# Tuning a minibinder against a thioredoxin family protein

The target is a thioredoxin family protein from the Bacteroidota/Chlorobiota group of bacteria. The binding site spans a short helix, neighboring strands and nearby loops.

Target sequence: MRFGVIPDNADARMTAARPVLLEFSTGWCGSCQTVDAVIRAWAEQEGRYFDVVRIDAEAYPAVTKIHHVYSVPTLILFQSGVECWRHSGVLTVRELREALRPYSTGKQKS

Starting minibinder, 87 residues: DESEEEEEEEIKAILKRLIKYLDEGDYDKLLDVLEEFARRHPDFSNYPYIIRSMFRTLIKEGDKELLDELRKEVKEFIEEMLKELSQ

This is the structural model for those sequences.
Amino acid sequence: MRFGVIPDNADARMTAARPVLLEFSTGWCGSCQTVDAVIRAWAEQEGRYFDVVRIDAEAYPAVTKIHHVYSVPTLILFQSGVECWRHSGVLTVRELREALRPYSTGKQKS
Amino acid sequence: DESEEEEEEEIKAILKRLIKYLDEGDYDKLLDVLEEFARRHPDFSNYPYIIRSMFRTLIKEGDKELLDELRKEVKEFIEEMLKELSQ
């Protein structure tokens, strides 16, 4: 088994080590394209510590609604299934890096 | 690599099981398989945790219409993932 045996001890450390960045987007949105480029540039240095998932908000309206996303682009960070951070609209690589840096080691920002 | 192909085939089998339970609307088994996926293949992704959280929320709230919509959307997402793994 290649699972890397992590004990089931109420600590989600093995699966919490890589938070998930959800990007709610659409294919024809100019500011979404800007954020796509920001995420790509940010991920070249820091992406191995995060899973990045892009959600087309028009194709997945229920997923979009349950996360209370009312505009695109919207970024949401999950750690161990819990929302830790979100941002709507355009941001810079520096802003994204600063916001996500506390999570790159599996630590919660608090 | 033979080890990577074995893991990939195991992940494909898990995805097919998820699709089955999504089709059936068997959310208890769906949640069990999502937990198995996360436990056995933590390096693959954290998608199982997000999906589990969404279903738990809607099941707890009792929103059957949004739950049925979510089921169909998640199935489509998993089908795309399975397609990409299969090339």

The structures here are computed, so every binding effect is a prediction, not a measurement. Each trial mutates the baseline, the best binder so far. Mutated positions belong to the binder, and the residues they touch belong to the target.

## Trial 1

What follows from A to E at position 38, N to H at 46 and I to A at 50? A38 has no steady contact, N46 hydrogen-bonds to the R18 backbone, and both N46 and I50 touch V20.

Prediction: Predicted affinity is lower. E38 gains a salt bridge to R13 and H46 keeps the hydrogen bond, but A50 loses V20 and the binder shifts. Losing that hydrophobic contact may outweigh the gain.

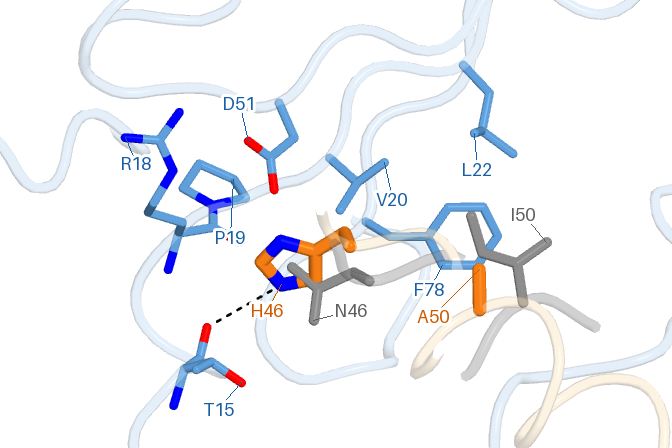
N to H at 46 and I to A at 50 near target R18 and V20, with old side chains gray, new ones orange and target residues blue. These views use one predicted model apiece and draw its polar contacts as dashes; the discussion ignores those that don't recur across predictions.

## Trial 2

What about Y to R at position 47 alone? The tyrosine rests on V53.

Prediction: Predicted affinity is much higher, and this becomes the baseline. R47 keeps V53 and adds a salt bridge to D51, the likely source of the gain. As the binder resettles, its Y49 meets target S80 and its N46 leaves V20.

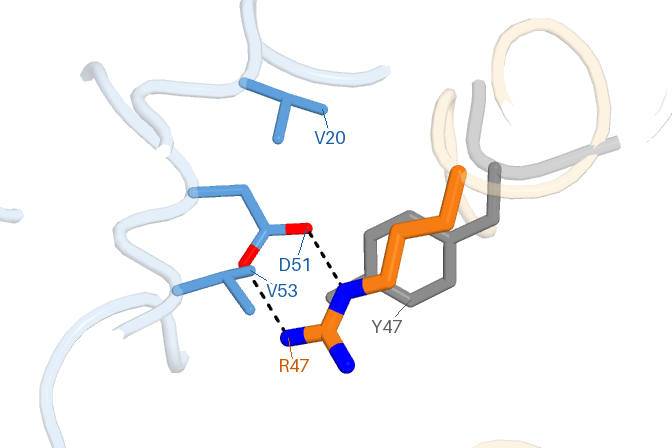
Y to R at 47 beside target D51 and V53, with the old binder overlaid on the new pose.

## Trial 3

How do Y to F at position 49, L to A at 66 and F to L at 77 fare? Y49 touches S80, L66 lies against A62 and K65, and F77 has no steady partner.

Prediction: The variant has much lower predicted affinity. The binder moves, F49 meets M14, and neither A66 nor L77 holds a contact. Alanine is plausibly too small to cover the target helix.

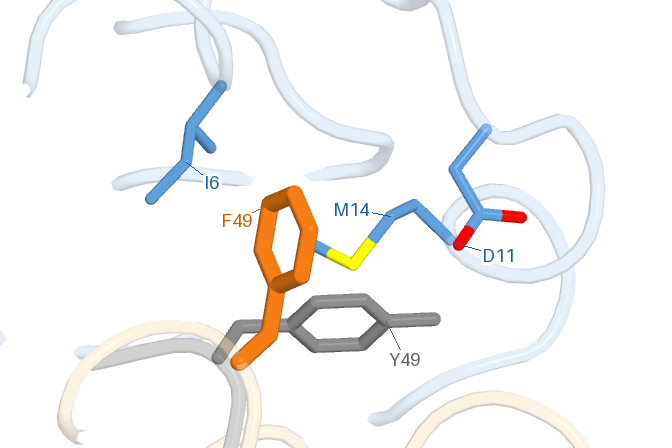
Y to F at 49 near target M14, with the old binder overlaid on the new pose.

## Trial 4

What happens with R to D at position 47, L to E at 66 and L to S at 70? R47 pairs with D51, while the leucines cover A62, K65 and V63.

Prediction: Predicted affinity is far lower, and the binder cannot be placed reliably. D47 probably repels D51, and the polar replacements likely spoil hydrophobic packing.

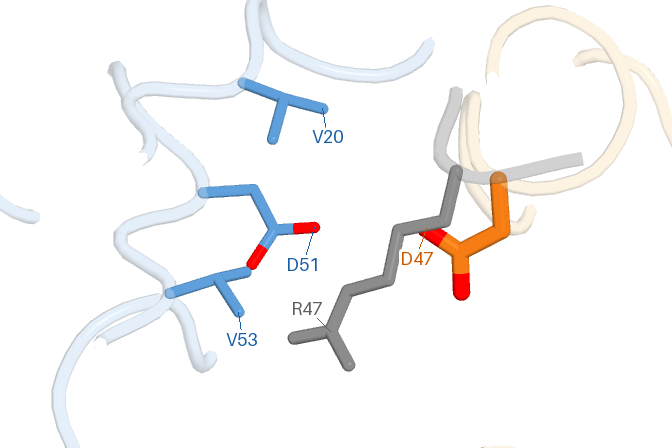
R to D at 47 near target D51, overlaid on the baseline pose.

## Trial 5

Do Y to F at position 49 and E to D at both 73 and 84 matter? Y49 touches S80, and E84 has no steady contact. E73 nestles against Y60, P61 and A62, hydrogen-bonding to the backbone of A62 and V63.

Prediction: They leave predicted affinity lower. F49 keeps S80, and D84 grazes R2 and F3. D73 retains the hydrogen bonds but loses P61, and binder L70 leaves V63, so the shorter acid may fit less well.

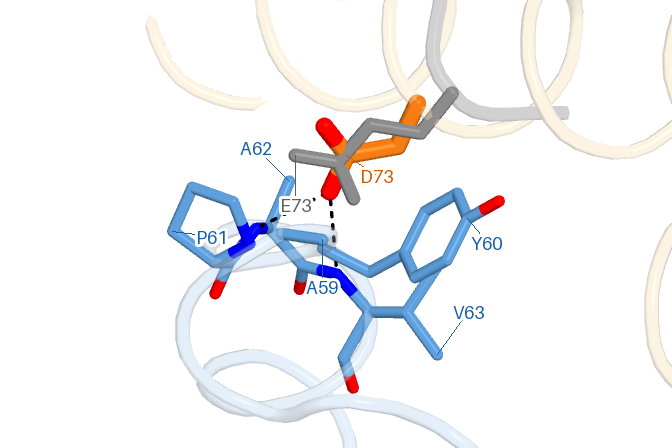
E to D at 73 beside target Y60 through V63.

## Trial 6

What does S to M at position 45 do? This loop serine only brushes D51.

Prediction: Predicted affinity ends up much lower. M45 presses against D51, though that contact alone does not explain so large a loss.

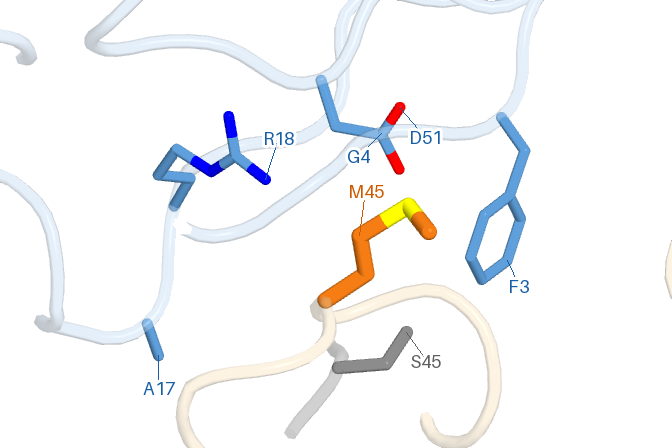
S to M at 45 near target A17 and D51.

## Trial 7

How about Y to L at position 49, L to K at 66 and E to Q at 69? Y49 touches S80, L66 covers A62 and K65, and E69 grazes A62.

Prediction: Predicted affinity is far lower, with no trustworthy pose. Lysine at 66 may sacrifice hydrophobic packing while bringing a like charge near target K65.

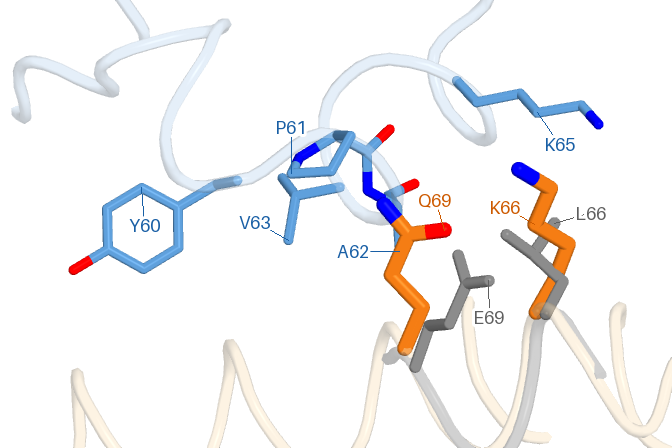
L to K at 66 and E to Q at 69 near target A62 and K65, overlaid on the baseline pose.

## Trial 8

What if Y to L at position 49 and E to Q at 69 come with D to S at 43 instead? D43 skims T15, A16 and A17.

Prediction: Predicted affinity is about unchanged, so the baseline stays. L49 touches S80 and G81, Q69 touches A62, and S43 has no steady partner. Since the shared mutations are tolerated here, lysine at 66 is the likely culprit in trial 7.

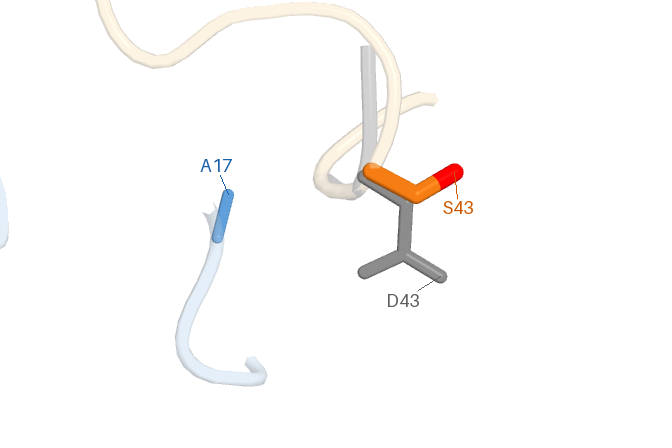
D to S at 43 near target A17, with the old binder overlaid on the new pose.

## Trial 9

Where do D to E at position 43, L to I at 58 and E to D at 73 lead? D43 skims T15 through A17, L58 touches I66, and E73 bonds to the A62 and V63 backbone.

Prediction: The result is lower predicted affinity. E43 holds no contact, I58 keeps I66, and the binder shifts. As in trial 5, D73 keeps its hydrogen bonds but loses P61, suggesting that glutamate's length matters.

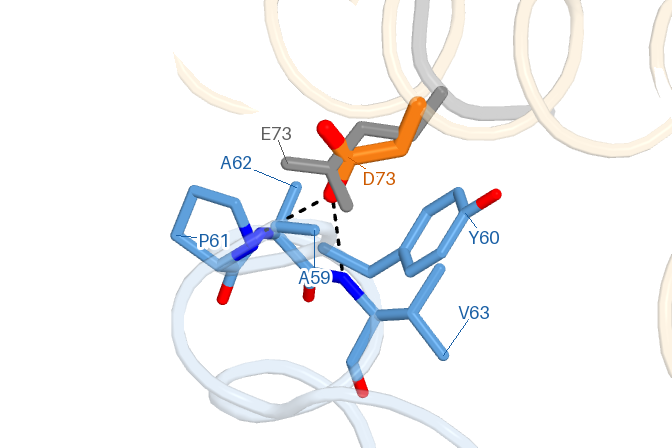
E to D at 73 against target P61, A62 and V63.

## Trial 10

Does S to T at position 53 make a difference? The serine just reaches G81.

Prediction: Predicted affinity holds roughly steady, and the baseline remains. Threonine also only grazes G81, so its extra methyl group apparently adds little.

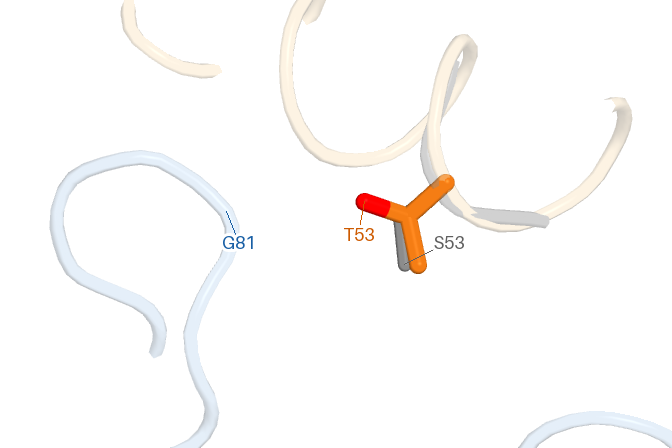
S to T at 53 beside target G81.

## Trial 11

What comes of S to N at position 53, E to V at 76 and F to L at 77? S53 grazes G81, E76 hydrogen-bonds to Y60, and F77 has no steady contact.

Prediction: Predicted affinity is higher, and all three mutations enter the baseline. N53 hydrogen-bonds to the G81 backbone, V76 and L77 lie against Y60, and L77 also reaches F3. Both the new bond and hydrophobic cover for the tyrosine ring may help, but their shares cannot be separated.

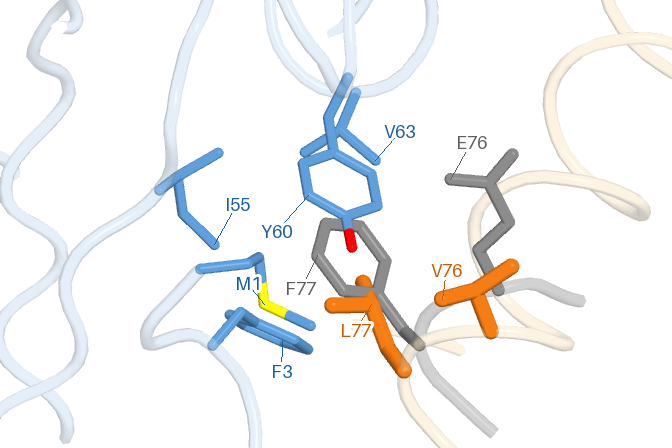
E to V at 76 and F to L at 77 near target F3 and Y60.

## Trial 12

What about F to L at position 37, S to M at 45 and V to A at 74? S45 brushes A17 and D51, while the others lack steady target contacts.

Prediction: Together they give higher predicted affinity and are carried forward. L37 and A74 still have no steady partners, and M45 only grazes A17. Binder N46 trades backbone bonds at A17 and R18 for a hydrogen bond to D51, against which R47 now also packs. This rearrangement may explain the gain, and the contrast with trial 6 suggests that methionine's effect depends on its surroundings.

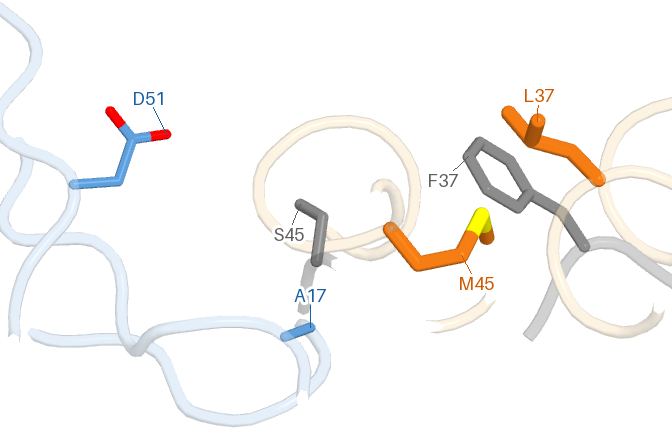
S to M at 45 and F to L at 37, with target A17 and D51.

## Trial 13

How do E to D at position 4, L to Y at 66 and E to M at 69 fare? E4 has no steady contact, L66 covers A62, K65 and I66, and E69 grazes A62.

Prediction: Predicted affinity is much lower. The binder shifts, Y66 meets A59, M69 meets R2, and binder N46 loses its bond to D51. Tyrosine may be too bulky for leucine's place.

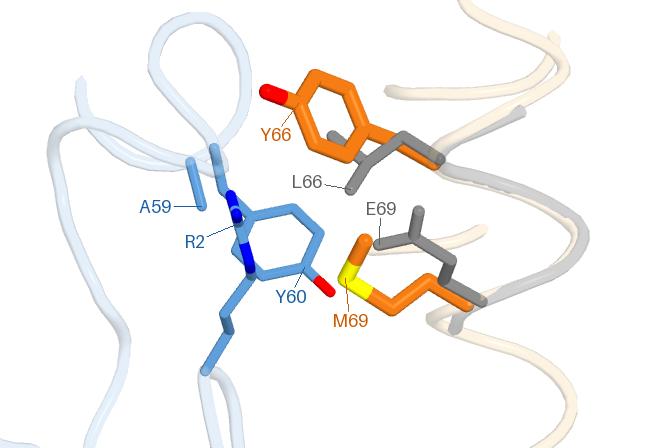
L to Y at 66 and E to M at 69 near target R2 and A59, with the old binder overlaid on the new pose.

## Trial 14

What follows from N to Q at position 53, M to I at 54 and E to K at 73? N53 bonds to G81, M54 spans V63, I66 and H67, and E73 bonds to A62 and V63.

Prediction: Far lower predicted affinity comes with an uncertain pose. Backbone NH groups at the start of a helix suit an acid, so lysine at 73 is a likely mismatch, though the other mutations may contribute.

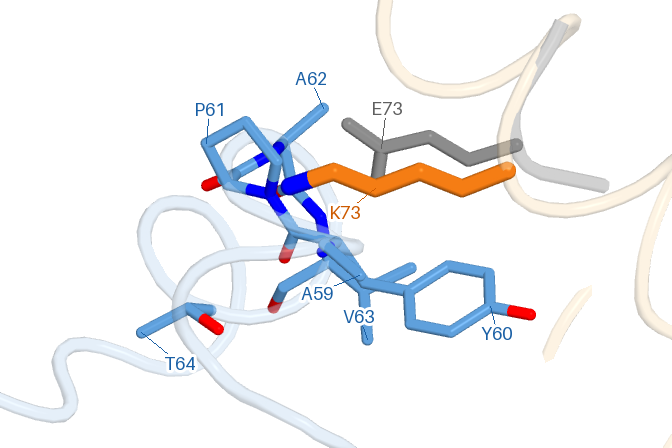
E to K at 73 near target A62 and V63, overlaid on the baseline pose.

## Trial 15

Do Y to Q at position 49, V to Q at 76 and E to D at 80 change things? Y49 touches S80, V76 touches Y60, and binder E80 has no steady partner.

Prediction: Predicted affinity is similar, so the baseline stands. Despite a shift, Q49 meets G81, Q76 still lies on Y60, and D80 grazes it. These positions seem tolerant.

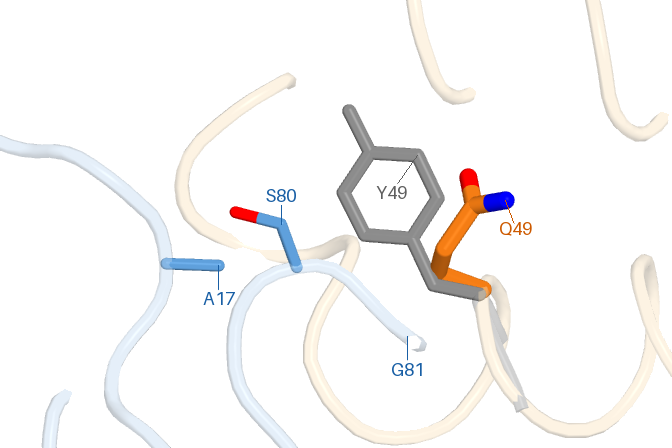
Y to Q at 49 near target S80 and G81.

## Trial 16

What happens with I to M at position 50, N to W at 53 and E to W at 73? I50 touches V20 and F78, while N53 and E73 hydrogen-bond to the target backbone.

Prediction: Predicted affinity comes out much lower. M50 adds L22, W53 meets H67, and W73 touches I55, Y60 and V63. Both tryptophans forfeit the backbone bonds, and binder V76 and L77 leave Y60, suggesting that the added bulk displaces the binder.

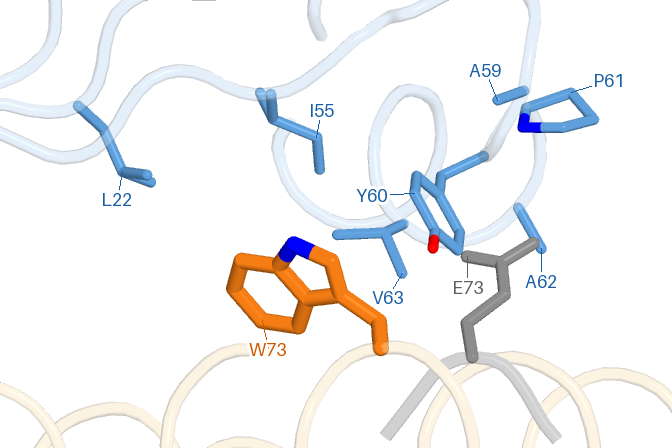
E to W at 73 among target I55, Y60 and V63.

## What this target wants

The best design comes from trial 12, combining its mutations with those of trials 2 and 11. Its modeled interface is confident, and its predicted affinity is much higher than the starting design's.

Final sequence: DESEEEEEEEIKAILKRLIKYLDEGDYDKLLDVLEELARRHPDFMNRPYIIRNMFRTLIKEGDKELLDELRKEAKVLIEEMLKELSQ

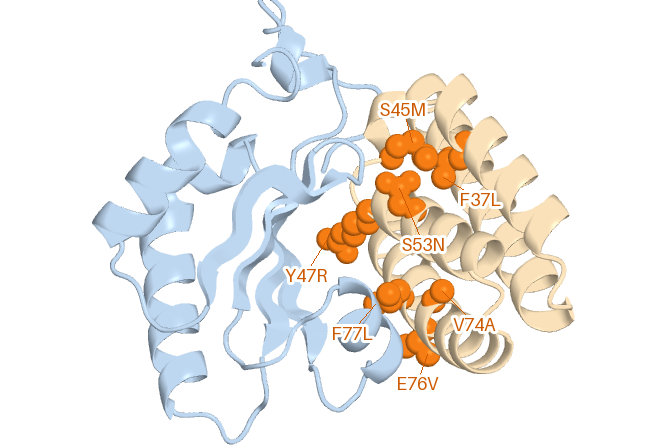
The final complex, with the target pale blue, the binder pale orange and side chains that differ from the start as orange spheres.

The predictions most clearly favor arginine at binder position 47, paired with target D51 and supported by binder N46. They also favor glutamate at 73 to bond with the A62 and V63 backbone. Medium-sized hydrophobic side chains supply the packing: I50 against target V20 and F78, and M54, L58, L66 and L70 around target I66. Asparagine at 53, reaching target G81, is favored as a group with valine at 76 and leucine at 77 on target Y60.

Positions 49 and 76 appear to allow some variety. The predictions argue against an acid at 47, a shorter, positive or bulky residue at 73, and a tiny, charged or aromatic one at 66, although each is tested only alongside other mutations.